# Fitting an antibody to a Dictyostelium carrier domain

A tyrosine stands at the start of a helix in this carrier domain-containing protein from Dictyostelium, with an arginine-bearing loop on one side and a nonpolar patch, edged by acidic residues, on the other. An antibody Fv was modelled against this site, and a script chose swaps to try on the best design so far, called the parent. All structures and binding effects here were computed, and however plausible they look, none was measured.

Target sequence: MGKIDKSKNEEKLKKIIAKYLGTKIEKIELSTLITNTAETRPYGKLFELYAKIEKEFDIQVPVEDMDKIKTVLNCLNYINYHQEN

Starting antibody: VH: DVQLQESGPSLVKPSQTLSLTCSVTGDSITSGAWSWIRKFPGNRLEYMGYVAYGDKKAYNPSLKSRISITRDTSKNQYYLDLNSVTTEDTATYYCANLDYGYWGQGTLVTVSA VL: DIVLTQSPATLSVTPGNSVSLSCRASQSVGNNLHWYQQKSHESPRLLIKFATTLESGIPSRFSGSGSGTDFTLSINSVETEDFGMYFCQQDGNFRFTFGGGTKLEIK

Backbone model:
Amino acid sequence: MGKIDKSKNEEKLKKIIAKYLGTKIEKIELSTLITNTAETRPYGKLFELYAKIEKEFDIQVPVEDMDKIKTVLNCLNYINYHQEN
Amino acid sequence: DVQLQESGPSLVKPSQTLSLTCSVTGDSITSGAWSWIRKFPGNRLEYMGYVAYGDKKAYNPSLKSRISITRDTSKNQYYLDLNSVTTEDTATYYCANLDYGYWGQGTLVTVSA
Amino acid sequence: DIVLTQSPATLSVTPGNSVSLSCRASQSVGNNLHWYQQKSHESPRLLIKFATTLESGIPSRFSGSGSGTDFTLSINSVETEDFGMYFCQQDGNFRFTFGGGTKLEIK
């Protein structure tokens, strides 16, 4: 059982988000929105994004928690918390 | 061309379960969020809930104890089950994908003894 | 849940005049507010997405404005085919809701 590497989680997440938004990883900031934008609609694409995050980080994200996740930082904090617990 | 079509009974007795099917052609229901919406007499719309990619679901809290939305991706169909209906559940029921503005034609379901 | 309050409930207008319909959200939805039209015996039709973006195929006399909690649908020079119900719908969270609707009718 290895120690959670939060720096590697950030890098992995930014790569996923960059691909999802169709942009360069360098343009992804912790404040970047991942919901409620033209790039995240249709909502079906957003659910596919969460499925990839669940698989990559081995976590579960129920729909009721998705309202808490609006930015890259929110998502990263969610990942780090649920990998520790 | 994407088409959604509701099917099921037009008359249901109080206390029974209302069960509807949405058949989708022209697109796969595997991706996206696939909704049920109803219109009451008096023209008020109510969002009932959806089933989405990865079997993610959300239900209107006022219906949560009575509603189930499921899907069968091999048939490209998704379903509404509404338990313990009353005359207040009389409405036109629509299946829809709001991401793209796809709507079925709607089916009137009357709940009457 | 986010409550959408539409006003007025009924709006009577002579064709050729312009109207504005209001939708107010109980909490901010950002620009995640969409407008639908429903005519008698038809399914709802998307008019405006993301508060201000006209859907393809919708006449330019329709426009939307607002953000956050206060939104307006405007119809410039109402035509006879515009009569019917108008609904706002929000997806600012994962529990989507509709407003109560505004009926646009001929004066």
């Amino acid at each position: 059982m290895g120690k959670i590497d939060k720096s590697k989680n950030e890098e992995k997440l930014k790569k996923i988000i960059a691909k999802y938004l169709g942009t360069k990883i360098e343009k992804i900031e912790l404040s970047t929105l991942i919901t409620n934008t033209a790039e995240t609609r249709p909502y079906g694409k957003l659910f596919e994004l969460y499925a990839k995050i669940e698989k990559e980080f081995d976590i579960q994200v129920p729909v009721e928690d998705m309202d808490k996740i609006k930015t890259v930082l929110n998502c990263l904090n969610y990942i780090n918390y649920h990998q520790e617990n | 061309d994407v088409q959604l079509q509701e099917s099921g009974p037009s008359l249901v007795k109080p206390s029974q379960t209302l069960s509807l099917t949405c058949s989708v052609t022209g697109d796969s229901i595997t991706s996206g969020a696939w909704s049920w919406i109803r219109k009451f007499p008096g023209n008020r719309l109510e969002y009932m809930g959806y089933v989405a990619y990865g079997d993610k679901k959300a239900y209107n809290p006022s219906l949560k104890s009575r509603i189930s939305i499921t899907r069968d991706t091999s048939k490209n169909q998704y379903y509404l089950d509404l338990n313990s209906v009353t005359t207040e559940d009389t409405a036109t029921y629509y299946c829809a994908n709001l991401d793209y503005g796809y709507w079925g034609q709607g089916t009137l379901v009357t709940v009457s003894a | 849940d986010i409550v959408l309050t539409q006003s007025p409930a009924t709006l009577s207008v002579t064709p050729g005049n312009s109207v504005s319909l209001s939708c107010r959200a109980s909490q901010s939805v950002g620009n995640n507010l969409h407008w639908y039209q429903q005519k008698s015996h038809e399914s709802p039709r998307l008019l405006i997405k993301f508060a201000t973006t006209l859907e393809s195929g919708i006449p330019s006399r329709f426009s939307g404005s607002g953000s956050g909690t206060d939104f307006t649908l405007s119809i410039n020079s109402v035509e006879t085919e515009d009569f019917g119900m108008y609904f706002c719908q929000q997806d600012g969270n994962f529990r989507f809701t509709f407003g109560g609707g505004t009926k646009l009718e001929i004066k």

Numbering runs sequentially along each chain rather than following an antibody scheme. Antibody residues are labelled heavy or light; all others belong to the target.

## Around Arg41 and Tyr43

The first design combined light Asp91→Glu and light Gly92→Tyr in CDR-L3, and predicted affinity was essentially unchanged. The longer acid kept the salt bridge to target Arg41, along with the packing and backbone hydrogen bond to Tyr43. The tyrosine settled against Asn36 and Lys70, which glycine had only grazed. Losses elsewhere, including the hydrogen bond from light Phe94 to Asp67, may have offset that gain. The starting antibody remained the parent.

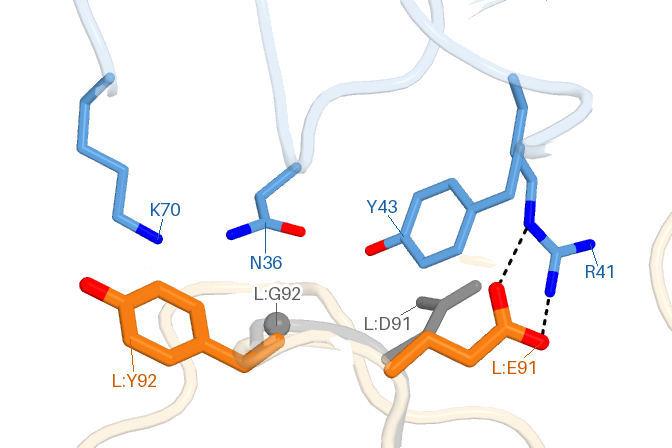
Light Asp91→Glu and light Gly92→Tyr beside target Asn36, Arg41, Tyr43 and Lys70, with old side chains gray, new ones orange and target residues blue. Only one of the repeated predictions is pictured each time, with dashes for its possible hydrogen bonds; only those that persist from model to model count as bonds in the text.

Heavy Asp99→Asn, in CDR-H3, came out level in the prediction and was not kept. Aspartate had touched Pro42 and Tyr43 and hydrogen-bonded to the backbone of Tyr43 and Gly44, as acids often do at a helix start. Neutral asparagine retained only the Tyr43 packing, so those bonds apparently added little net benefit.

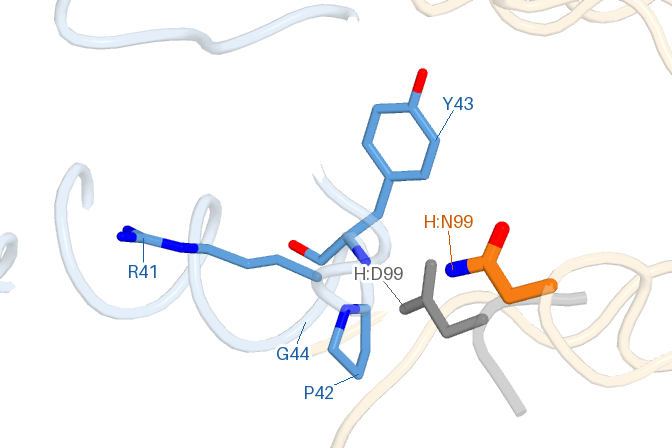
Heavy Asp99→Asn beside target Pro42, Tyr43 and Gly44.

With heavy Ala33→Lys in CDR-H1 and heavy Asp99→Glu, predicted affinity fell sharply. No reliable binding arrangement emerged, leaving no new contacts to inspect. The alanine had lain just within reach of Gly44 and Phe47, where a long, charged side chain might not fit, but this design could not separate the swaps.

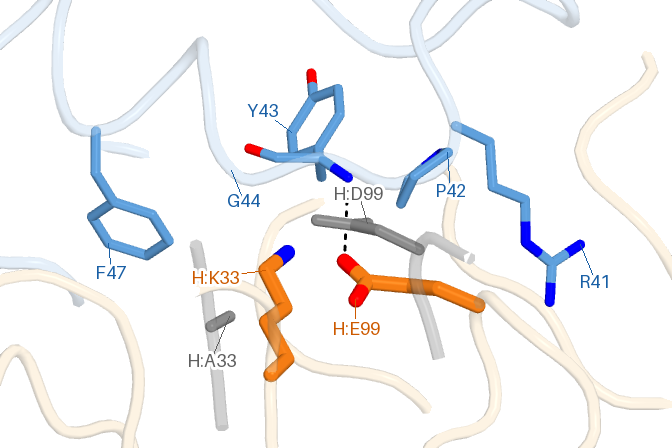
Heavy Ala33→Lys and heavy Asp99→Glu with target Pro42, Tyr43, Gly44 and Phe47.

Light Asn31→Gln in CDR-L1 and light Phe96→Tyr in CDR-L3 left predicted affinity about where it was. The amide lost a marginal contact with Asn36, while the hydroxyl-bearing ring left Tyr43 and only brushed Phe47. Neither lost contact seemed decisive, and the parent stayed.

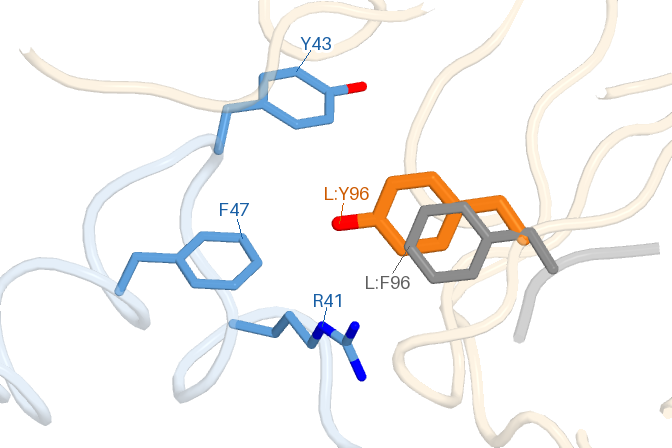
Light Phe96→Tyr near target Arg41, Tyr43 and Phe47.

## The nonpolar patch and its rim

Predicted affinity rose with light Phe94→Leu, in CDR-L3. Phenylalanine had rested against Tyr43, Leu46, Phe47, Met66 and Asp67. Leucine exchanged Phe47 for Val63 and kept the rest, including the backbone hydrogen bond to Asp67, although heavy Asp99 lost its bond to Gly44. A compact, branched side chain probably fitted this hollow better than a flat ring. This design became the parent.

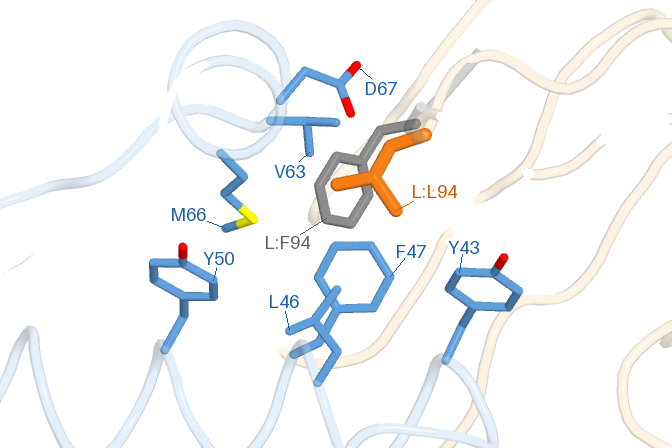
Light Phe94→Leu among target Tyr43, Leu46, Phe47, Val63, Met66 and Asp67.

Heavy Ser31→Asn in CDR-H1 and heavy Tyr53→Phe in CDR-H2 made no appreciable difference to predicted affinity and were set aside. Asparagine hydrogen-bonded to Glu48 as serine had, and phenylalanine covered Phe47, Glu48 and Ala51 as tyrosine had. In this parent, the ring seemed to suffice without its hydroxyl.

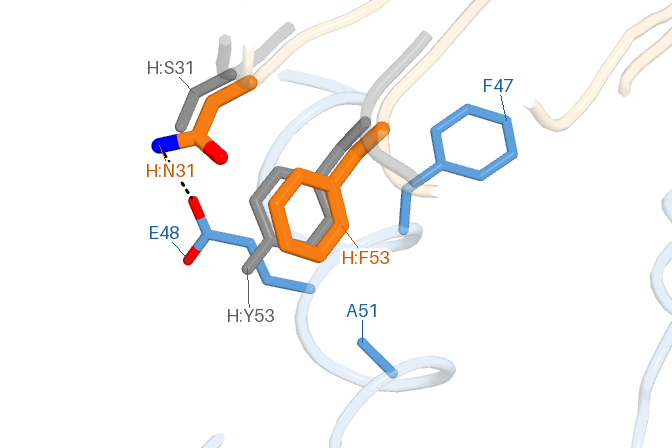
Heavy Ser31→Asn and heavy Tyr53→Phe beside target Phe47, Glu48 and Ala51.

The design carrying heavy Lys56→Ile in CDR-H2 and heavy Asp99→Tyr came out far behind in the prediction, and the antibody could not be placed with confidence. Lysine had laid its carbon chain along Phe47, Val63 and Met66 while bonding to target Glu54 and the Val61 backbone. Isoleucine could not supply those polar bonds, and tyrosine added bulk at the helix start. Either could have been responsible.

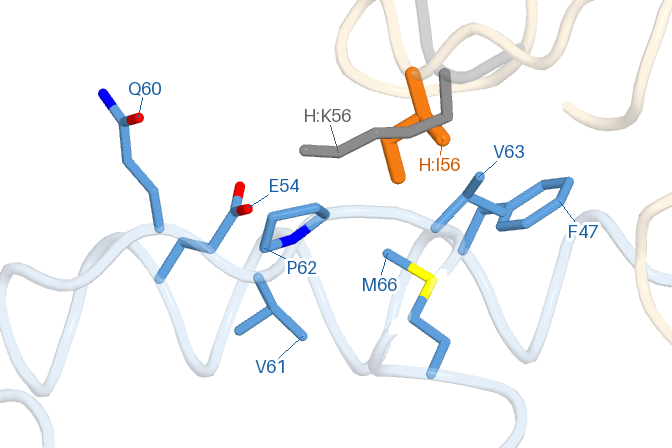
Heavy Lys56→Ile with target Phe47, Glu54, Val61, Val63 and Met66.

Predicted affinity was lower with heavy Tyr100→Trp in CDR-H3 and light Leu94→Trp. The heavy-chain tryptophan lost the tyrosine's contact with Pro42. The light-chain one gained hydrogen bonds and reached Glu64 but gave up Leu46 and Met66, as though too large to sit in the hollow. Extra polar contacts did not rescue the pair.

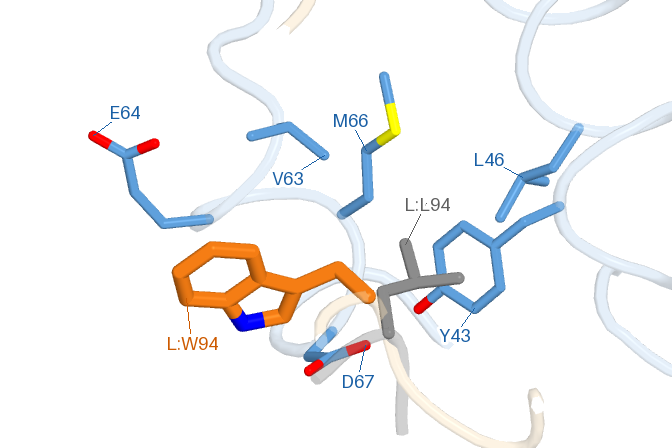
Light Leu94→Trp among target Tyr43, Leu46, Val63, Glu64, Met66 and Asp67.

Light Leu94→Lys, tried alone, also came out behind in the prediction. Lysine held on to Val63 and Asp67 but lost Tyr43, Leu46 and Met66, and it formed no salt bridge with the nearby acid. This position appeared to need nonpolar packing more than a complementary charge.

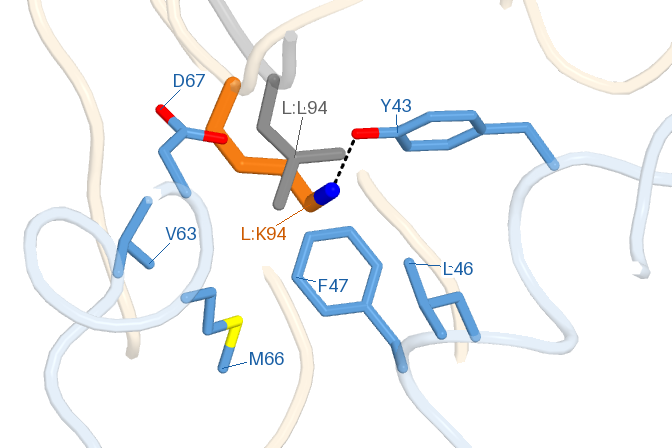
Light Leu94→Lys among target Tyr43, Leu46, Val63, Met66 and Asp67.

When heavy Tyr50→Lys in CDR-H2 accompanied light Leu94→Lys, predicted affinity fell steeply and no dependable complex was found. The tyrosine had leaned on Phe47, so both swaps brought charge to nonpolar surface. Since the light-chain swap alone had cost less, the heavy-chain lysine probably added to the damage.

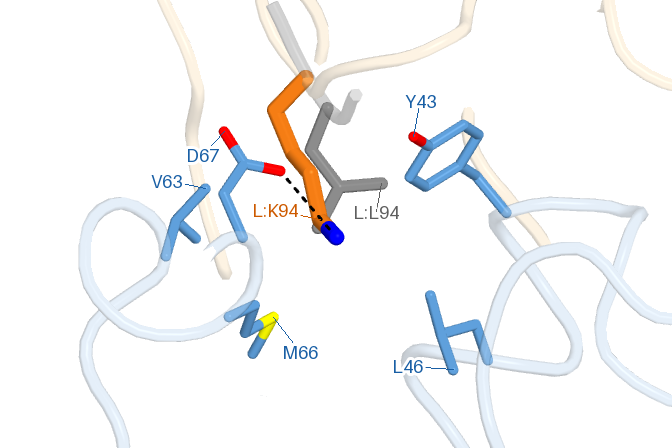
Light Leu94→Lys with target Tyr43, Leu46, Val63, Met66 and Asp67.

## The helix face and the neighbouring loop

Heavy Gly54→Lys in CDR-H2, together with heavy Asp99→Glu, came out ahead in the prediction and formed the new parent. Lysine reached Ala51, where glycine had made no lasting contact, and brought positive charge toward an acidic rim. Glutamate preserved the contacts with Pro42 and Tyr43, while heavy Ser31 lost its bond to Glu48. Neither swap could be credited alone, but glutamate was evidently tolerated, pointing to heavy Lys33 as the likelier cause of the earlier loss.

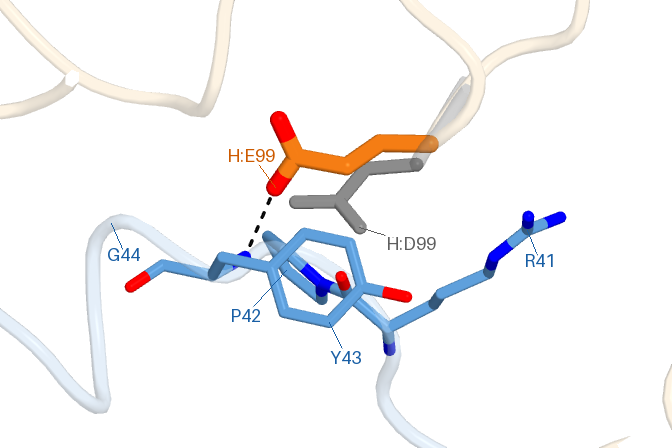
Heavy Asp99→Glu beside target Arg41, Pro42, Tyr43 and Gly44.

Light Phe50→Met in CDR-L2 and light Asp91→Ile gave a lower predicted affinity. The phenylalanine had lain against Glu39 and Arg41, whereas methionine found no stable partner. Isoleucine stayed on Tyr43 but could not make the Arg41 salt bridge. Removing both the ring and the acid plausibly left that loop poorly supported.

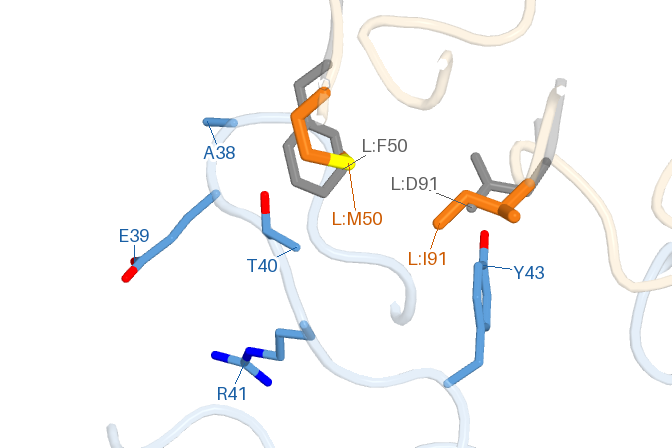
Light Phe50→Met and light Asp91→Ile near target Glu39, Arg41 and Tyr43.

## CDR-H2 against Phe47 and Val63

Predicted affinity rose substantially with heavy Ala52→Ile in CDR-H2 and heavy Gly101→Asp in CDR-H3, and both were carried forward. Alanine had touched only Phe47; isoleucine spanned Phe47 and Val63, apparently filling nonpolar space. Next door, heavy Tyr53 gained hydrogen bonds to target Glu54 and the Ala51 backbone, while heavy Lys54 left Ala51. Heavy position 101 made no persistent target contact before or after, so the isoleucine offered the more visible explanation, though an indirect effect of the aspartate remained possible.

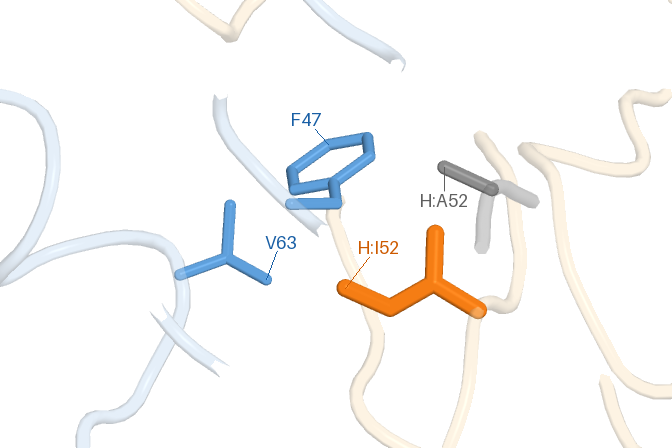
Heavy Ala52→Ile against target Phe47 and Val63.

Heavy Ile52→Tyr with light Gly30→Tyr in CDR-L1 sent predicted affinity far below the parent's. The heavy-chain tyrosine kept Phe47 and Val63 and even bonded to the Val63 backbone, but heavy Lys56 lost Val61 and Met66, suggesting crowding. The light-chain tyrosine forfeited glycine's backbone-to-backbone hydrogen bond with Thr37 and merely skimmed Lys70. Both changes could have contributed.

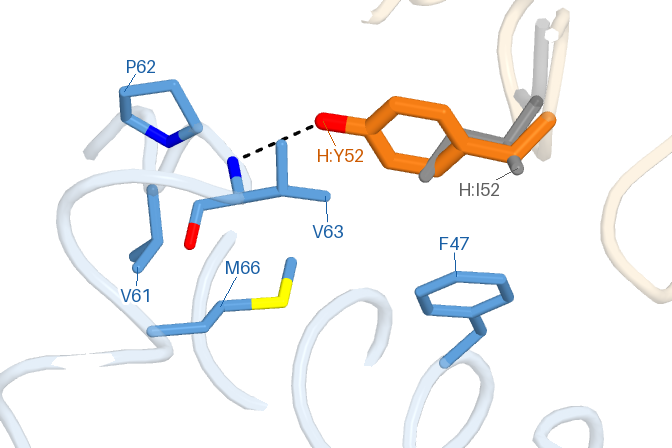
Heavy Ile52→Tyr near target Phe47, Val61, Val63 and Met66.

Predicted affinity fell with heavy Ala58→Val in CDR-H2 and light Ser28→Tyr in CDR-L1. Valine touched Val63 just as alanine had, heavy Lys56 shifted from Met66 to Val63, and the tyrosine lost serine's faint contact with Thr37. These small changes did not clearly explain the decline.

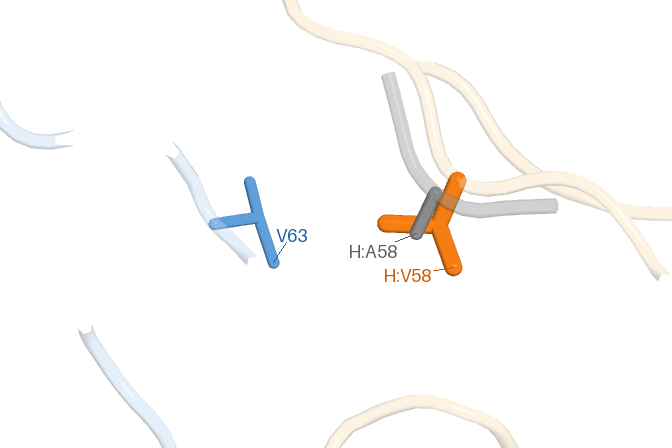
Heavy Ala58→Val beside target Val63.

## What the target asks of a binder

The best design overall carried light Phe94→Leu with heavy Ala52→Ile, Gly54→Lys, Asp99→Glu and Gly101→Asp. Its predicted affinity was far higher than the starting antibody's, and its interface was modelled with confidence.

Final antibody: VH: DVQLQESGPSLVKPSQTLSLTCSVTGDSITSGAWSWIRKFPGNRLEYMGYVIYKDKKAYNPSLKSRISITRDTSKNQYYLDLNSVTTEDTATYYCANLEYDYWGQGTLVTVSA VL: DIVLTQSPATLSVTPGNSVSLSCRASQSVGNNLHWYQQKSHESPRLLIKFATTLESGIPSRFSGSGSGTDFTLSINSVETEDFGMYFCQQDGNLRFTFGGGTKLEIK

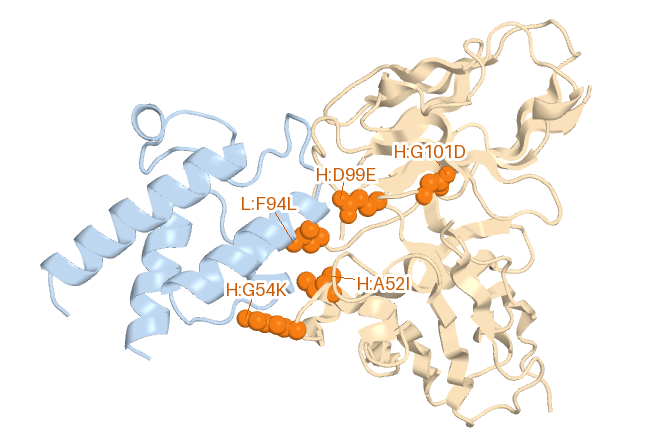
The whole final complex, with the target pale blue, the antibody pale orange and side chains that differ from the start shown as orange spheres.

The predictions favored medium-sized, branched nonpolar side chains on the central patch: leucine at light 94 among Leu46, Phe47, Val63 and Met66, and isoleucine at heavy 52 across Phe47 and Val63. Aromatic rings at heavy 50 and 53 also covered Phe47, with a small alanine at heavy 58 beside Val63.

Positive charge appeared to belong at the rim, where heavy Lys54 and Lys56 both formed salt bridges with target Glu54 in the final model. Against Tyr43, heavy 99 accepted aspartate, asparagine or glutamate, and light 91 accepted either acid, although its Arg41 salt bridge was absent from the final model. Light Gly30, Asn31, Asn32 and Phe50 held the loop from Thr37 to Arg41.

The predictions argued against lysine at light 94 and, less directly, at heavy 33 and 50. Paired swaps also warned against tryptophan at light 94, tyrosine at heavy 52 or light 30, and stripping away heavy Lys56 or the ring and acid at light 50 and 91. Overall, they favored a close nonpolar fit in the centre, with charge kept at the edges.